# Side-chain swaps in a minibinder for a Cytobacillus receiver domain protein

The target is a response regulator receiver domain-containing protein from Cytobacillus.

Target sequence, possibly a single domain of the protein: MNRDTIMVIHEKSPFQDGLVKLIDLKFGHLFKVIKTETSKLQLYENGCVPKLIILEKVINPKTVEFLIKMRNMGSKLILVTLDASEITELELNLFNAFLVKNMRTSEMLKVMEDLLDYKESYVHPDFGDIFLKKLINA

Starting minibinder, 63 residues: SEERRKFYRLLYEKVMKMGSPNLAHLFINVLEMFLELGEVKDEEDRKLVKEIIKKLKEFLKSS

In silico complex, binder last:
């Protein structure tokens, strides 16, 4: 049986190790939860199209190319970050959802559930006016 | 406030000029959140925000 996929792109962070476990606990009965690294993304380019892709930062052009491809094929992209001032113009145009790293885990998982079910986007309230100011400059 | 309404109109015009469904969804999400959290208190501001949300949703249905 082929389950739909949730992908976490991970750069060896204790935060993401914990997050992957919690995502697997909540969604693992319906979704295959994959933890991967930017160096291994080529393994997935011609395979499954994840329903969700979660990452903390976009650092290199190869990851950008992968994310653009997956977004065009229907993936919803989630950026988890510490504050809106770090969000780049590229990330604003690419990501569906913007979560703050210190959110309650239950709230983060609820956002993921809503994006899998019916929502097209999410912006955490802490980003507020700063997010809109970045949006006008994008 | 007048400055805030100016800003919302400018952002609306930019989003519609770009024609980006993704940016429209993000803008709607933030505006709806502001209404729910009471961040937009002035009645003139609330009226403008609701109208912008309506127009963005119409754009999304037609695109």
């Amino acid at each position: 049986m082929n389950r739909d996929t949730i992908m976490v792109i991970h750069e060896k962070s204790p935060f993401q190790d914990g997050l992957v476990k919690l995502i697997d606990l909540k969604f693992g009965h319906l979704f295959k939860v994959i933890k991967t690294e930017t160096s291994k993304l080529q393994l997935y380019e011609n395979g499954c199209v994840p329903k969700l892709i979660i990452l903390e930062k976009v650092i290199n052009p190869k990851t950008v190319e992968f994310l653009i491809k997956m977004r065009n094929m229907g993936s919803k992209l989630i950026l988890v970050t510490l504050d809106a001032s770090e969000i780049t113009e590229l990330e604003l145009n690419l990501f569906n959802a913007f979560l703050v790293k210190n959110m309650r885990t239950s709230e983060m998982l609820k956002v993921m559930e809503d994006l899998l079910d019916y929502k097209e986007s999410y912006v955490h309230p802490d980003f507020g006016d700063i997010f809109l100011k970045k949006l006008i400059n994008a | 406030s007048e400055e805030r309404r100016k800003f919302y109109r400018l952002l609306y015009e930019k989003v519609m000029k770009m024609g980006s469904p993704n940016l429209a969804h993000l803008f709607i999400n933030v505006l709806e959140m502001f209404l729910e959290l009471g961040e937009v208190k002035d009645e003139e501001d609330r009226k403008l925000v609701k109208e912008i949300i309506k127009k963005l949703k119409e754009f999304l249905k037609s695109s």

All structures and binding outcomes here are computed predictions, and none has been measured in an experiment.

## Variant 1: N29I

With the starting design as the template, N29I is predicted to bind far worse. N29, on the binder's second helix, lies against target Y122 and hydrogen-bonds to the backbone of target V123. An isoleucine side chain cannot form that bond, but the model fails to place this variant reliably, so the cause is uncertain. The template keeps N29.

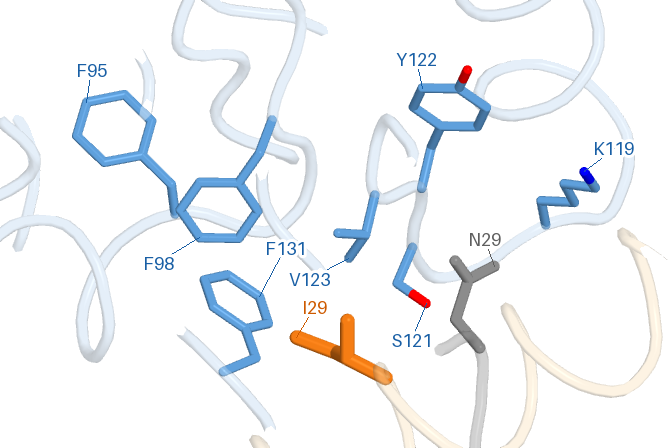
N29I near target S121, Y122 and V123, with the old side chain in gray, the new one in orange and the target's residues in blue. Throughout, dashed lines are the polar contacts of just the one model drawn; the text counts only contacts that most of the models share.

## Variant 2: L11A

L11A, on the first helix, is expected to make a stronger binder. Leucine touches target L132, L135 and I136, whereas alanine reaches only I136. Around it, binder Y8 gains contact with target L132 and binder L10 with target I136. Binder K14 shifts to target L135, giving up its packing and hydrogen bond with I136. The smaller side chain may let the helix settle differently on this hydrophobic patch. This variant becomes the template.

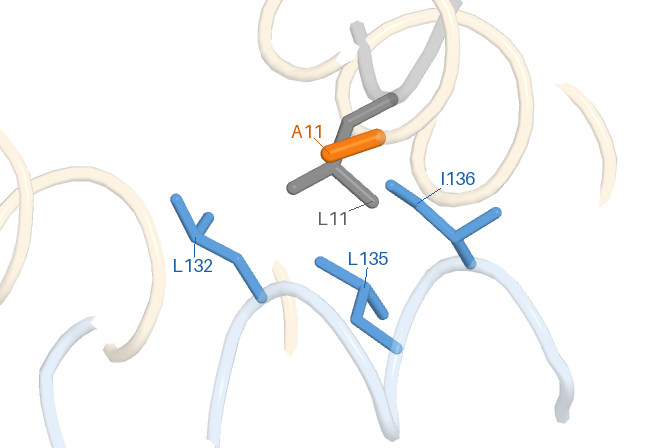
L11A beside target L132, L135 and I136.

## Variant 3: N22V and L26Q

Together, N22V and L26Q on the second helix leave the design less likely to bind, by the model. Binder N22 hydrogen-bonds to target R71, N96 and the F95 backbone, while valine only grazes N93 and F95. Binder L26 rests against target F98, S121, V123 and F131. Glutamine keeps the phenylalanine contacts and bonds to the target backbone at L92 and F95. Burying its amide may cost more than those bonds return, but neither swap is isolated. Both are dropped.

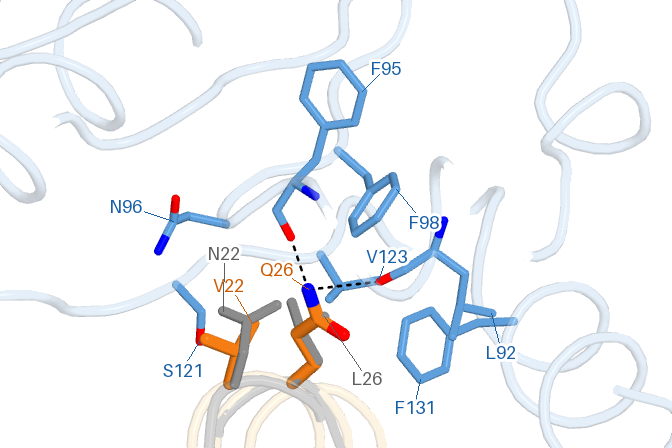
N22V and L26Q among target residues including L92, F95, N96, F98 and F131.

## Variant 4: Y8I and N29K

The variant carrying Y8I and N29K is predicted to bind about as well as the template. Binder I8 meets target L132, as the tyrosine does. Binder K29 loses the asparagine's contacts with target Y122 and V123 and sits near the like charge of target K119. Other contacts also disappear, including the bond from binder N22 to target R71. These losses do not explain the level outcome. The template is unchanged.

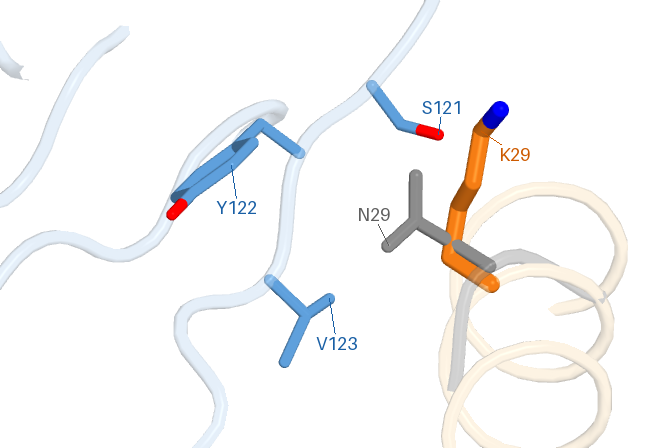
N29K with target S121, Y122 and V123.

## Variant 5: F7Y and A11L

Combining F7Y with A11L is expected to give a weaker binder. The ring at binder position 7 moves from target I136 to L132, and the restored leucine again touches target L132, L135 and I136. Binder R4 loses its salt bridge to target D129, and binder Y8 and K14 come away from target L132 and L135. This undoes part of the rearrangement seen with L11A, though the tyrosine may share responsibility. Neither swap is kept.

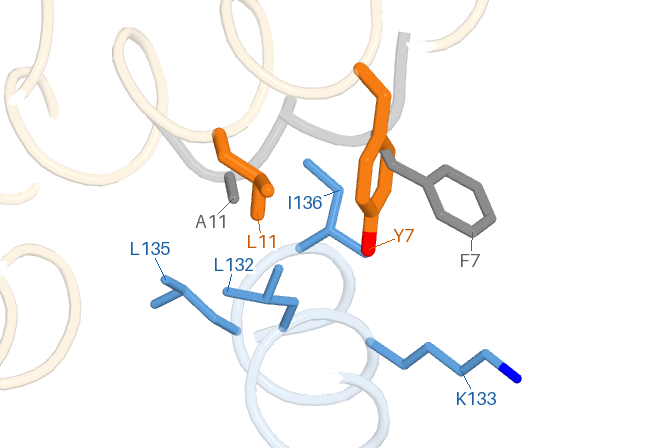
F7Y and A11L facing target L132, K133, L135 and I136.

## Variant 6: N29I

On the template containing A11, N29I is predicted to bind worse. This time the complex can be read: isoleucine leans on target S121 and V123, without the asparagine's Y122 contact or its bond to the V123 backbone. The backbone hydrogen bond from binder H25 to target S121 also goes. This target loop seems to suit a polar partner at position 29, so N29 stays.

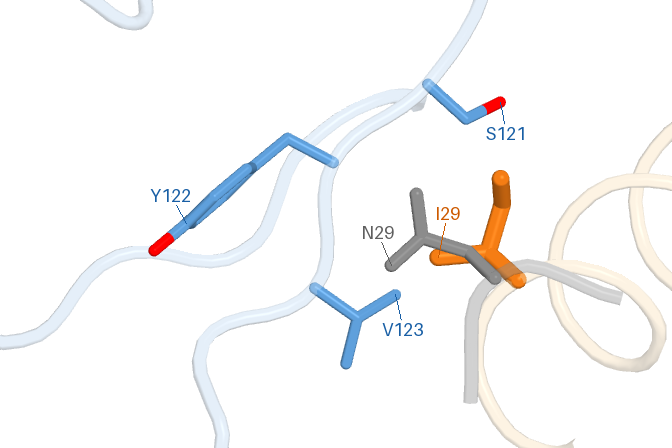
N29I next to target S121, Y122 and V123.

## Variant 7: N22F and L23W

By the model, the neighboring swaps N22F and L23W make binding far less likely. In the template, binder N22 bonds to target R71, N96 and the F95 backbone, and binder L23 sits against target L92 and L135. The variant has no dependable modelled placement. Two large rings may crowd this end of the second helix, although either alone could be responsible. The pair is discarded.

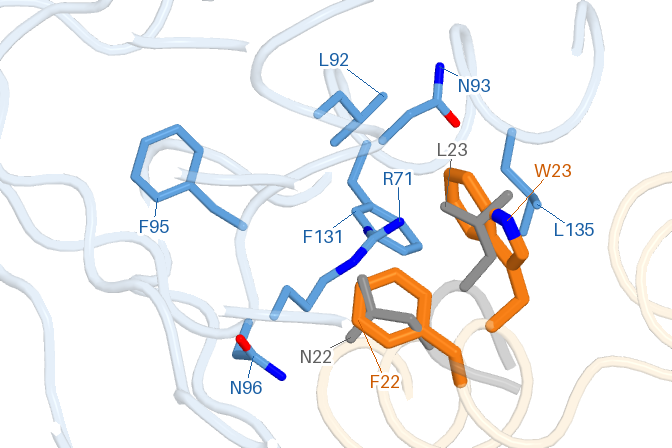
N22F and L23W with target residues including R71, L92, F95, N96 and L135.

## Variant 8: A11L and M18S

A11L paired with M18S is expected to give neither a stronger nor a weaker binder. Leucine regains target L132 and L135, while binder Y8, K14 and V15 lose their contacts with one or the other. Binder M18 only brushes target N93, and serine has no lasting contact. Since alanine is favored in the direct comparison, M18S may offset the leucine, but the contacts do not show how. The template retains A11 and M18.

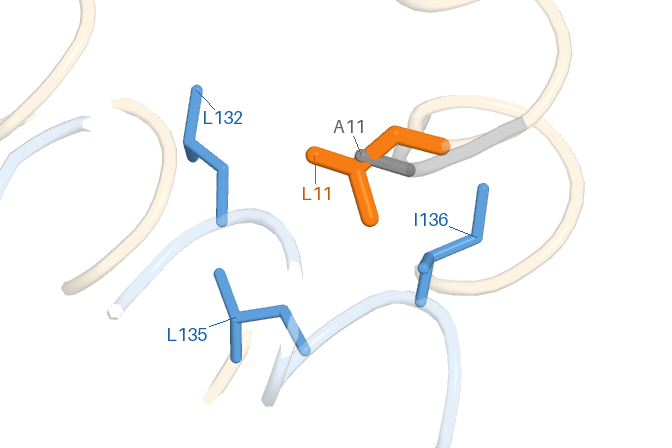
A11L against target L132, L135 and I136.

## Variant 9: A11Y

A11Y is predicted to bind far worse. Alanine presents just a methyl group to target I136, and with tyrosine the model finds no convincing arrangement of the two chains. A plausible reading is that the ring is too bulky to fit where the helices meet. Alanine remains.

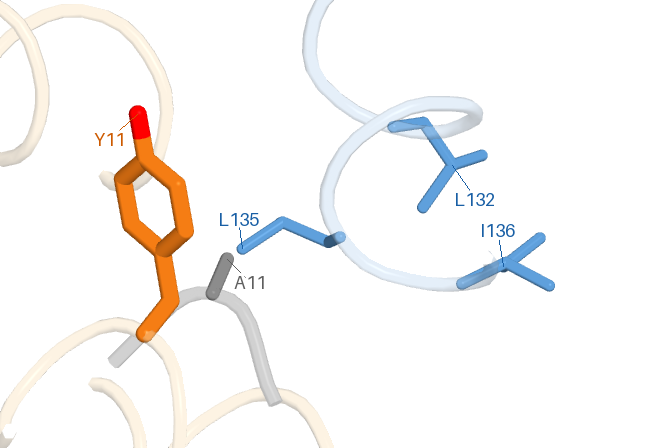
A11Y with target L132, L135 and I136.

## Variant 10: F34H and L37W

With F34H and L37W, late in the second helix, the design is less likely to bind, by the model. Binder F34 covers target G128 and L132, whereas histidine only skims them and D129. Binder W37 makes fuller contact with target P125 than leucine does. Glycine leaves room on a helix for a hydrophobic ring, so weaker packing over G128 may outweigh the gain, though the two effects cannot be separated. Neither swap carries forward.

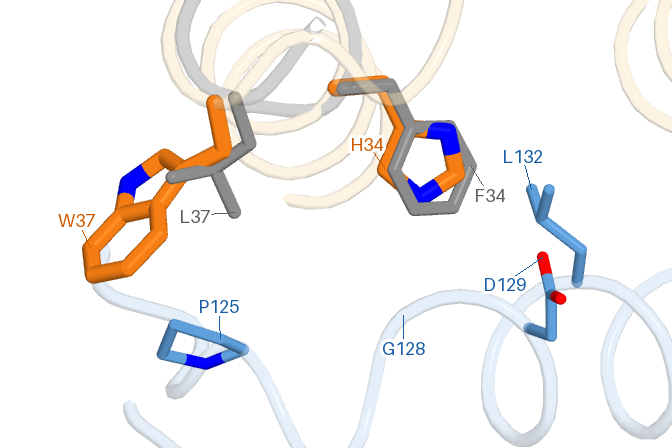
F34H and L37W near target P125, G128, D129 and L132.

## Variant 11: Y8S

Y8S alone is expected to produce a much weaker binder. Binder Y8 lies against target L132, and the serine variant cannot be positioned with confidence. Isoleucine preserves that contact in variant 4, which suggests that position 8 needs nonpolar bulk more than it needs tyrosine itself. The template keeps Y8.

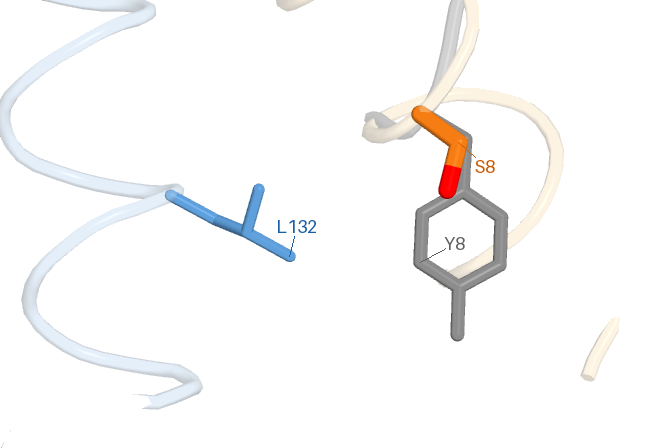
Y8S beside target L132.

## Variant 12: V15Y and L37Y

The double swap V15Y and L37Y is predicted to bind much worse. In the template, binder V15 contacts target L135, and binder L37 just reaches target P125. No trustworthy complex emerges for the variant. Tyrosine at position 15 might crowd the target helix, but position 37 could also contribute. Both swaps are set aside.

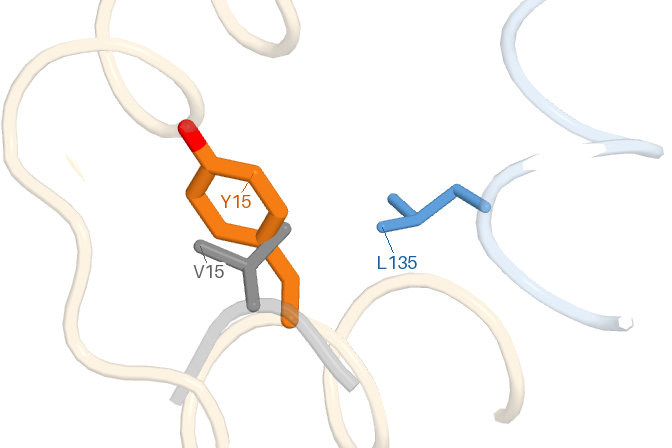
V15Y next to target L135.

## Variant 13: H25R and M33N

H25R and M33N together make the design far more likely to bind, by the model. Binder R25 stays against target E120, where a positive charge is reasonable, but loses the backbone hydrogen bond to target S121. Binder N33 keeps the methionine's contact with target P125 and adds a hydrogen bond to the target V123 backbone. Binder N29 switches its bond from that backbone to target S121, which binder L26 no longer touches.

The two asparagines may match the loop's polar groups better than one, although neither swap can be credited alone. Both enter the template.

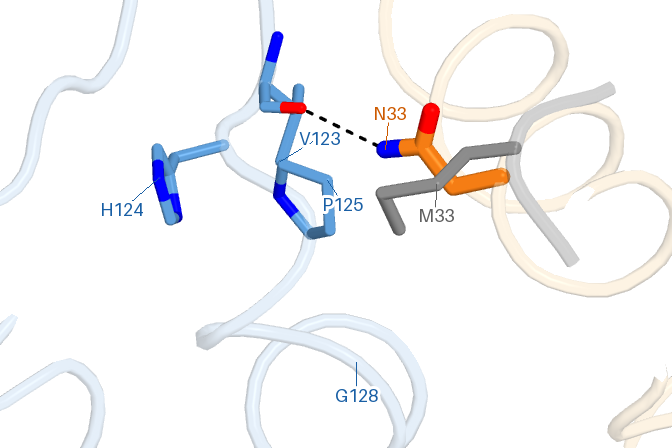
M33N with target V123, H124, P125 and G128.

## Variant 14: A11W

A11W is expected to be a far weaker binder than the new template. Tryptophan exchanges alanine's contact with target I136 for F131, L132 and L135. Binder K14 stops resting on target A138 and bonds to the L135 backbone, while binder N29 gains bonds to the target backbone at S121 and V123. The added contacts do not account for the decline. As with tyrosine, bulk probably disturbs the fit between helices, and A11 stays.

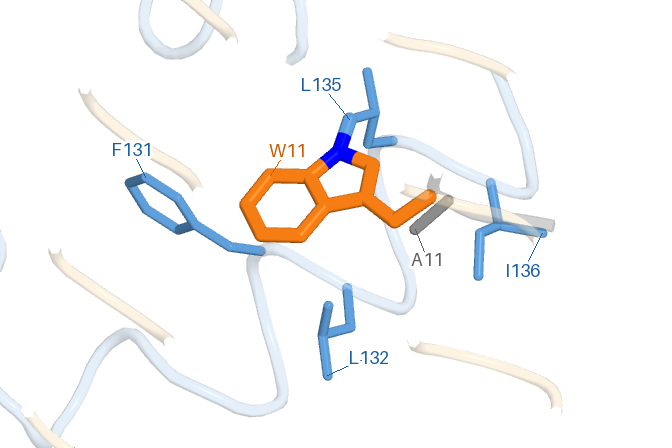
A11W among target F131, L132, L135 and I136.

## Variant 15: K14R and L26Q

K14R with L26Q is predicted to bind worse. Arginine reproduces lysine's packing and backbone bond at target A138. Glutamine retains leucine's contacts with target F98, V123 and F131 and again bonds to the L92 and F95 backbone. Both variants containing L26Q fall behind, hinting that this hydrophobic site disfavors an amide, but each includes a second swap. The template stands.

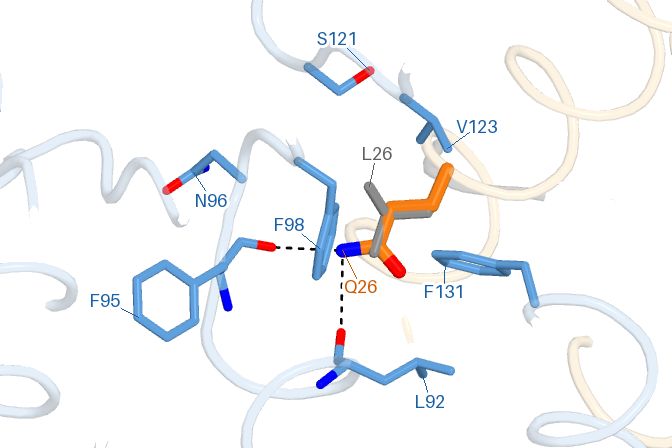
L26Q amid target residues including L92, F95, F98, V123 and F131.

## Variant 16: L26M

By the model, L26M is about as likely to bind as the template. Methionine keeps target F98, V123 and F131 and also reaches N96, while binder N29 moves its bond from target S121 back to the V123 backbone. A flexible hydrophobic side chain appears to serve as well as leucine here. With no clear gain, L26 is retained.

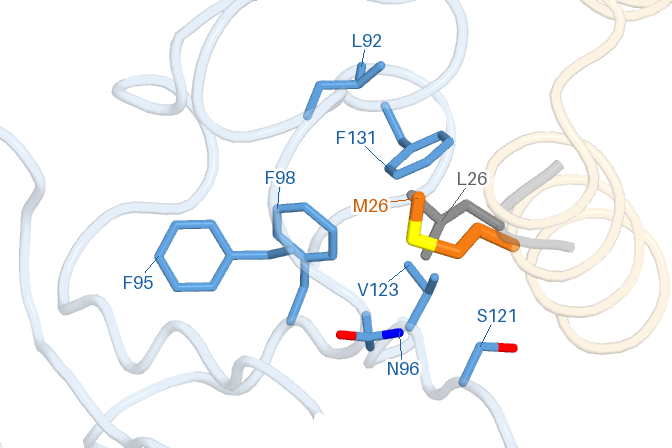
L26M with target residues including N96, F98, V123 and F131.

## Variant 17: K14L

The swap K14L is expected to yield a weaker binder. Lysine lies along A138, the last residue of the target sequence, and hydrogen-bonds to its backbone. Leucine touches target I136 instead and has no side-chain donor. Losing the polar link to the chain's end is a likely reason, and K14 stays.

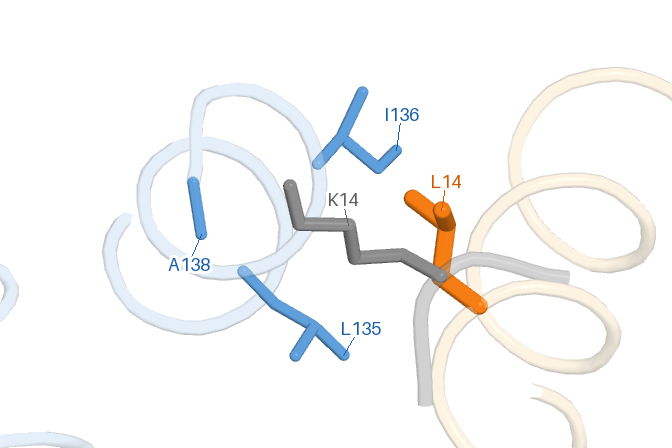
K14L near target L135, I136 and A138.

## Variant 18: F7R

F7R is predicted to bind much as the template does. Arginine maintains the contact with target I136, presumably through its aliphatic stem, and binder A11 gains target L135. Target D129 loses its salt bridge with binder R4 and now has the like charge of binder E39 nearby. These changes may cancel, or may each matter little. The template keeps F7.

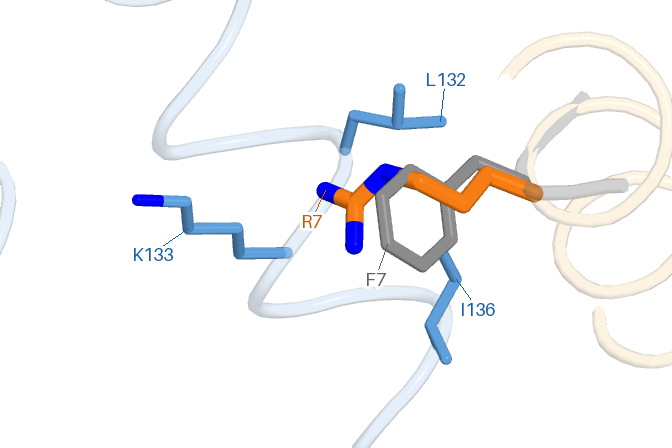
F7R facing target L132, K133 and I136.

## Variant 19: N22L

N22L is predicted to bind better. In this template, binder N22 bonds only to the backbone of target F95, and leucine replaces that bond with packing against target N96. Binder L26 regains target S121, while binder N29 loses target Y122. Leucine may fit this loop better than the shorter valine or bulkier phenylalanine, though both of those come with a second swap. N22L is carried forward.

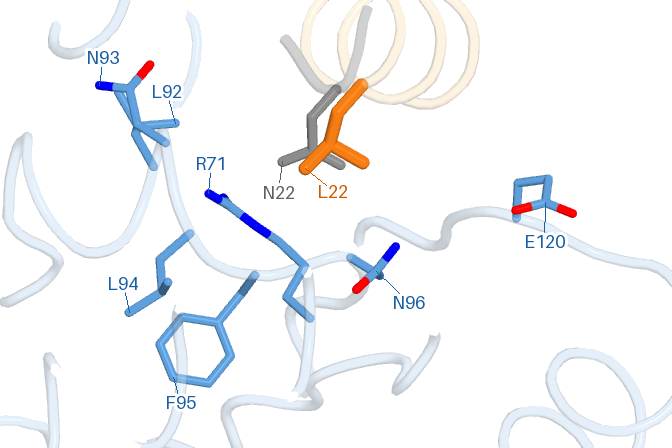
N22L with target residues including R71, N93, F95 and N96.

## The final design

The best design overall is variant 19, which combines L11A, N22L, H25R and M33N. It is predicted to bind far better than the starting design, and its interface is modelled with confidence.

Final sequence: SEERRKFYRLAYEKVMKMGSPLLARLFINVLENFLELGEVKDEEDRKLVKEIIKKLKEFLKSS

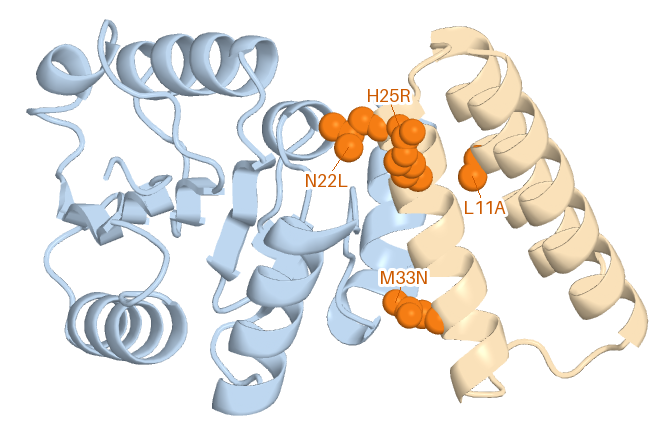
The whole final complex, with the target in pale blue, the binder in pale orange and the side chains changed by L11A, N22L, H25R and M33N as orange spheres.

## What this target wants from a binder

The predictions favor close hydrophobic coverage of the target helix bearing L132, L135 and I136. Binder F7, Y8, L10, V15, L23 and F27 supply it, along with a small alanine at position 11. Position 8 appears to need nonpolar bulk, while position 7 tolerates arginine. Position 14 favors a long hydrogen-bond donor, such as lysine, that reaches the backbone of target A138.

On the binder's second helix, the model favors leucine or methionine at 26 against target F98, V123 and F131, with binder V30 and F34 covering target G128 and L132. Leucine at 22 suits target N96. Along the target stretch from E120 to P125, the preferred combination is polar: binder R25 beside target E120, and binder N29 and N33 bonding to target S121 and the V123 backbone.

The predictions argue against aromatic residues at binder position 11, serine at 8, leucine at 14 and isoleucine at 29. L26Q and the pairs F7Y with A11L, N22F with L23W, V15Y with L37Y, and F34H with L37W also look unfavorable, though no single swap among them is isolated as the cause. Extra contacts alone are a poor guide to predicted binding, and side-chain size and polarity seem to matter more.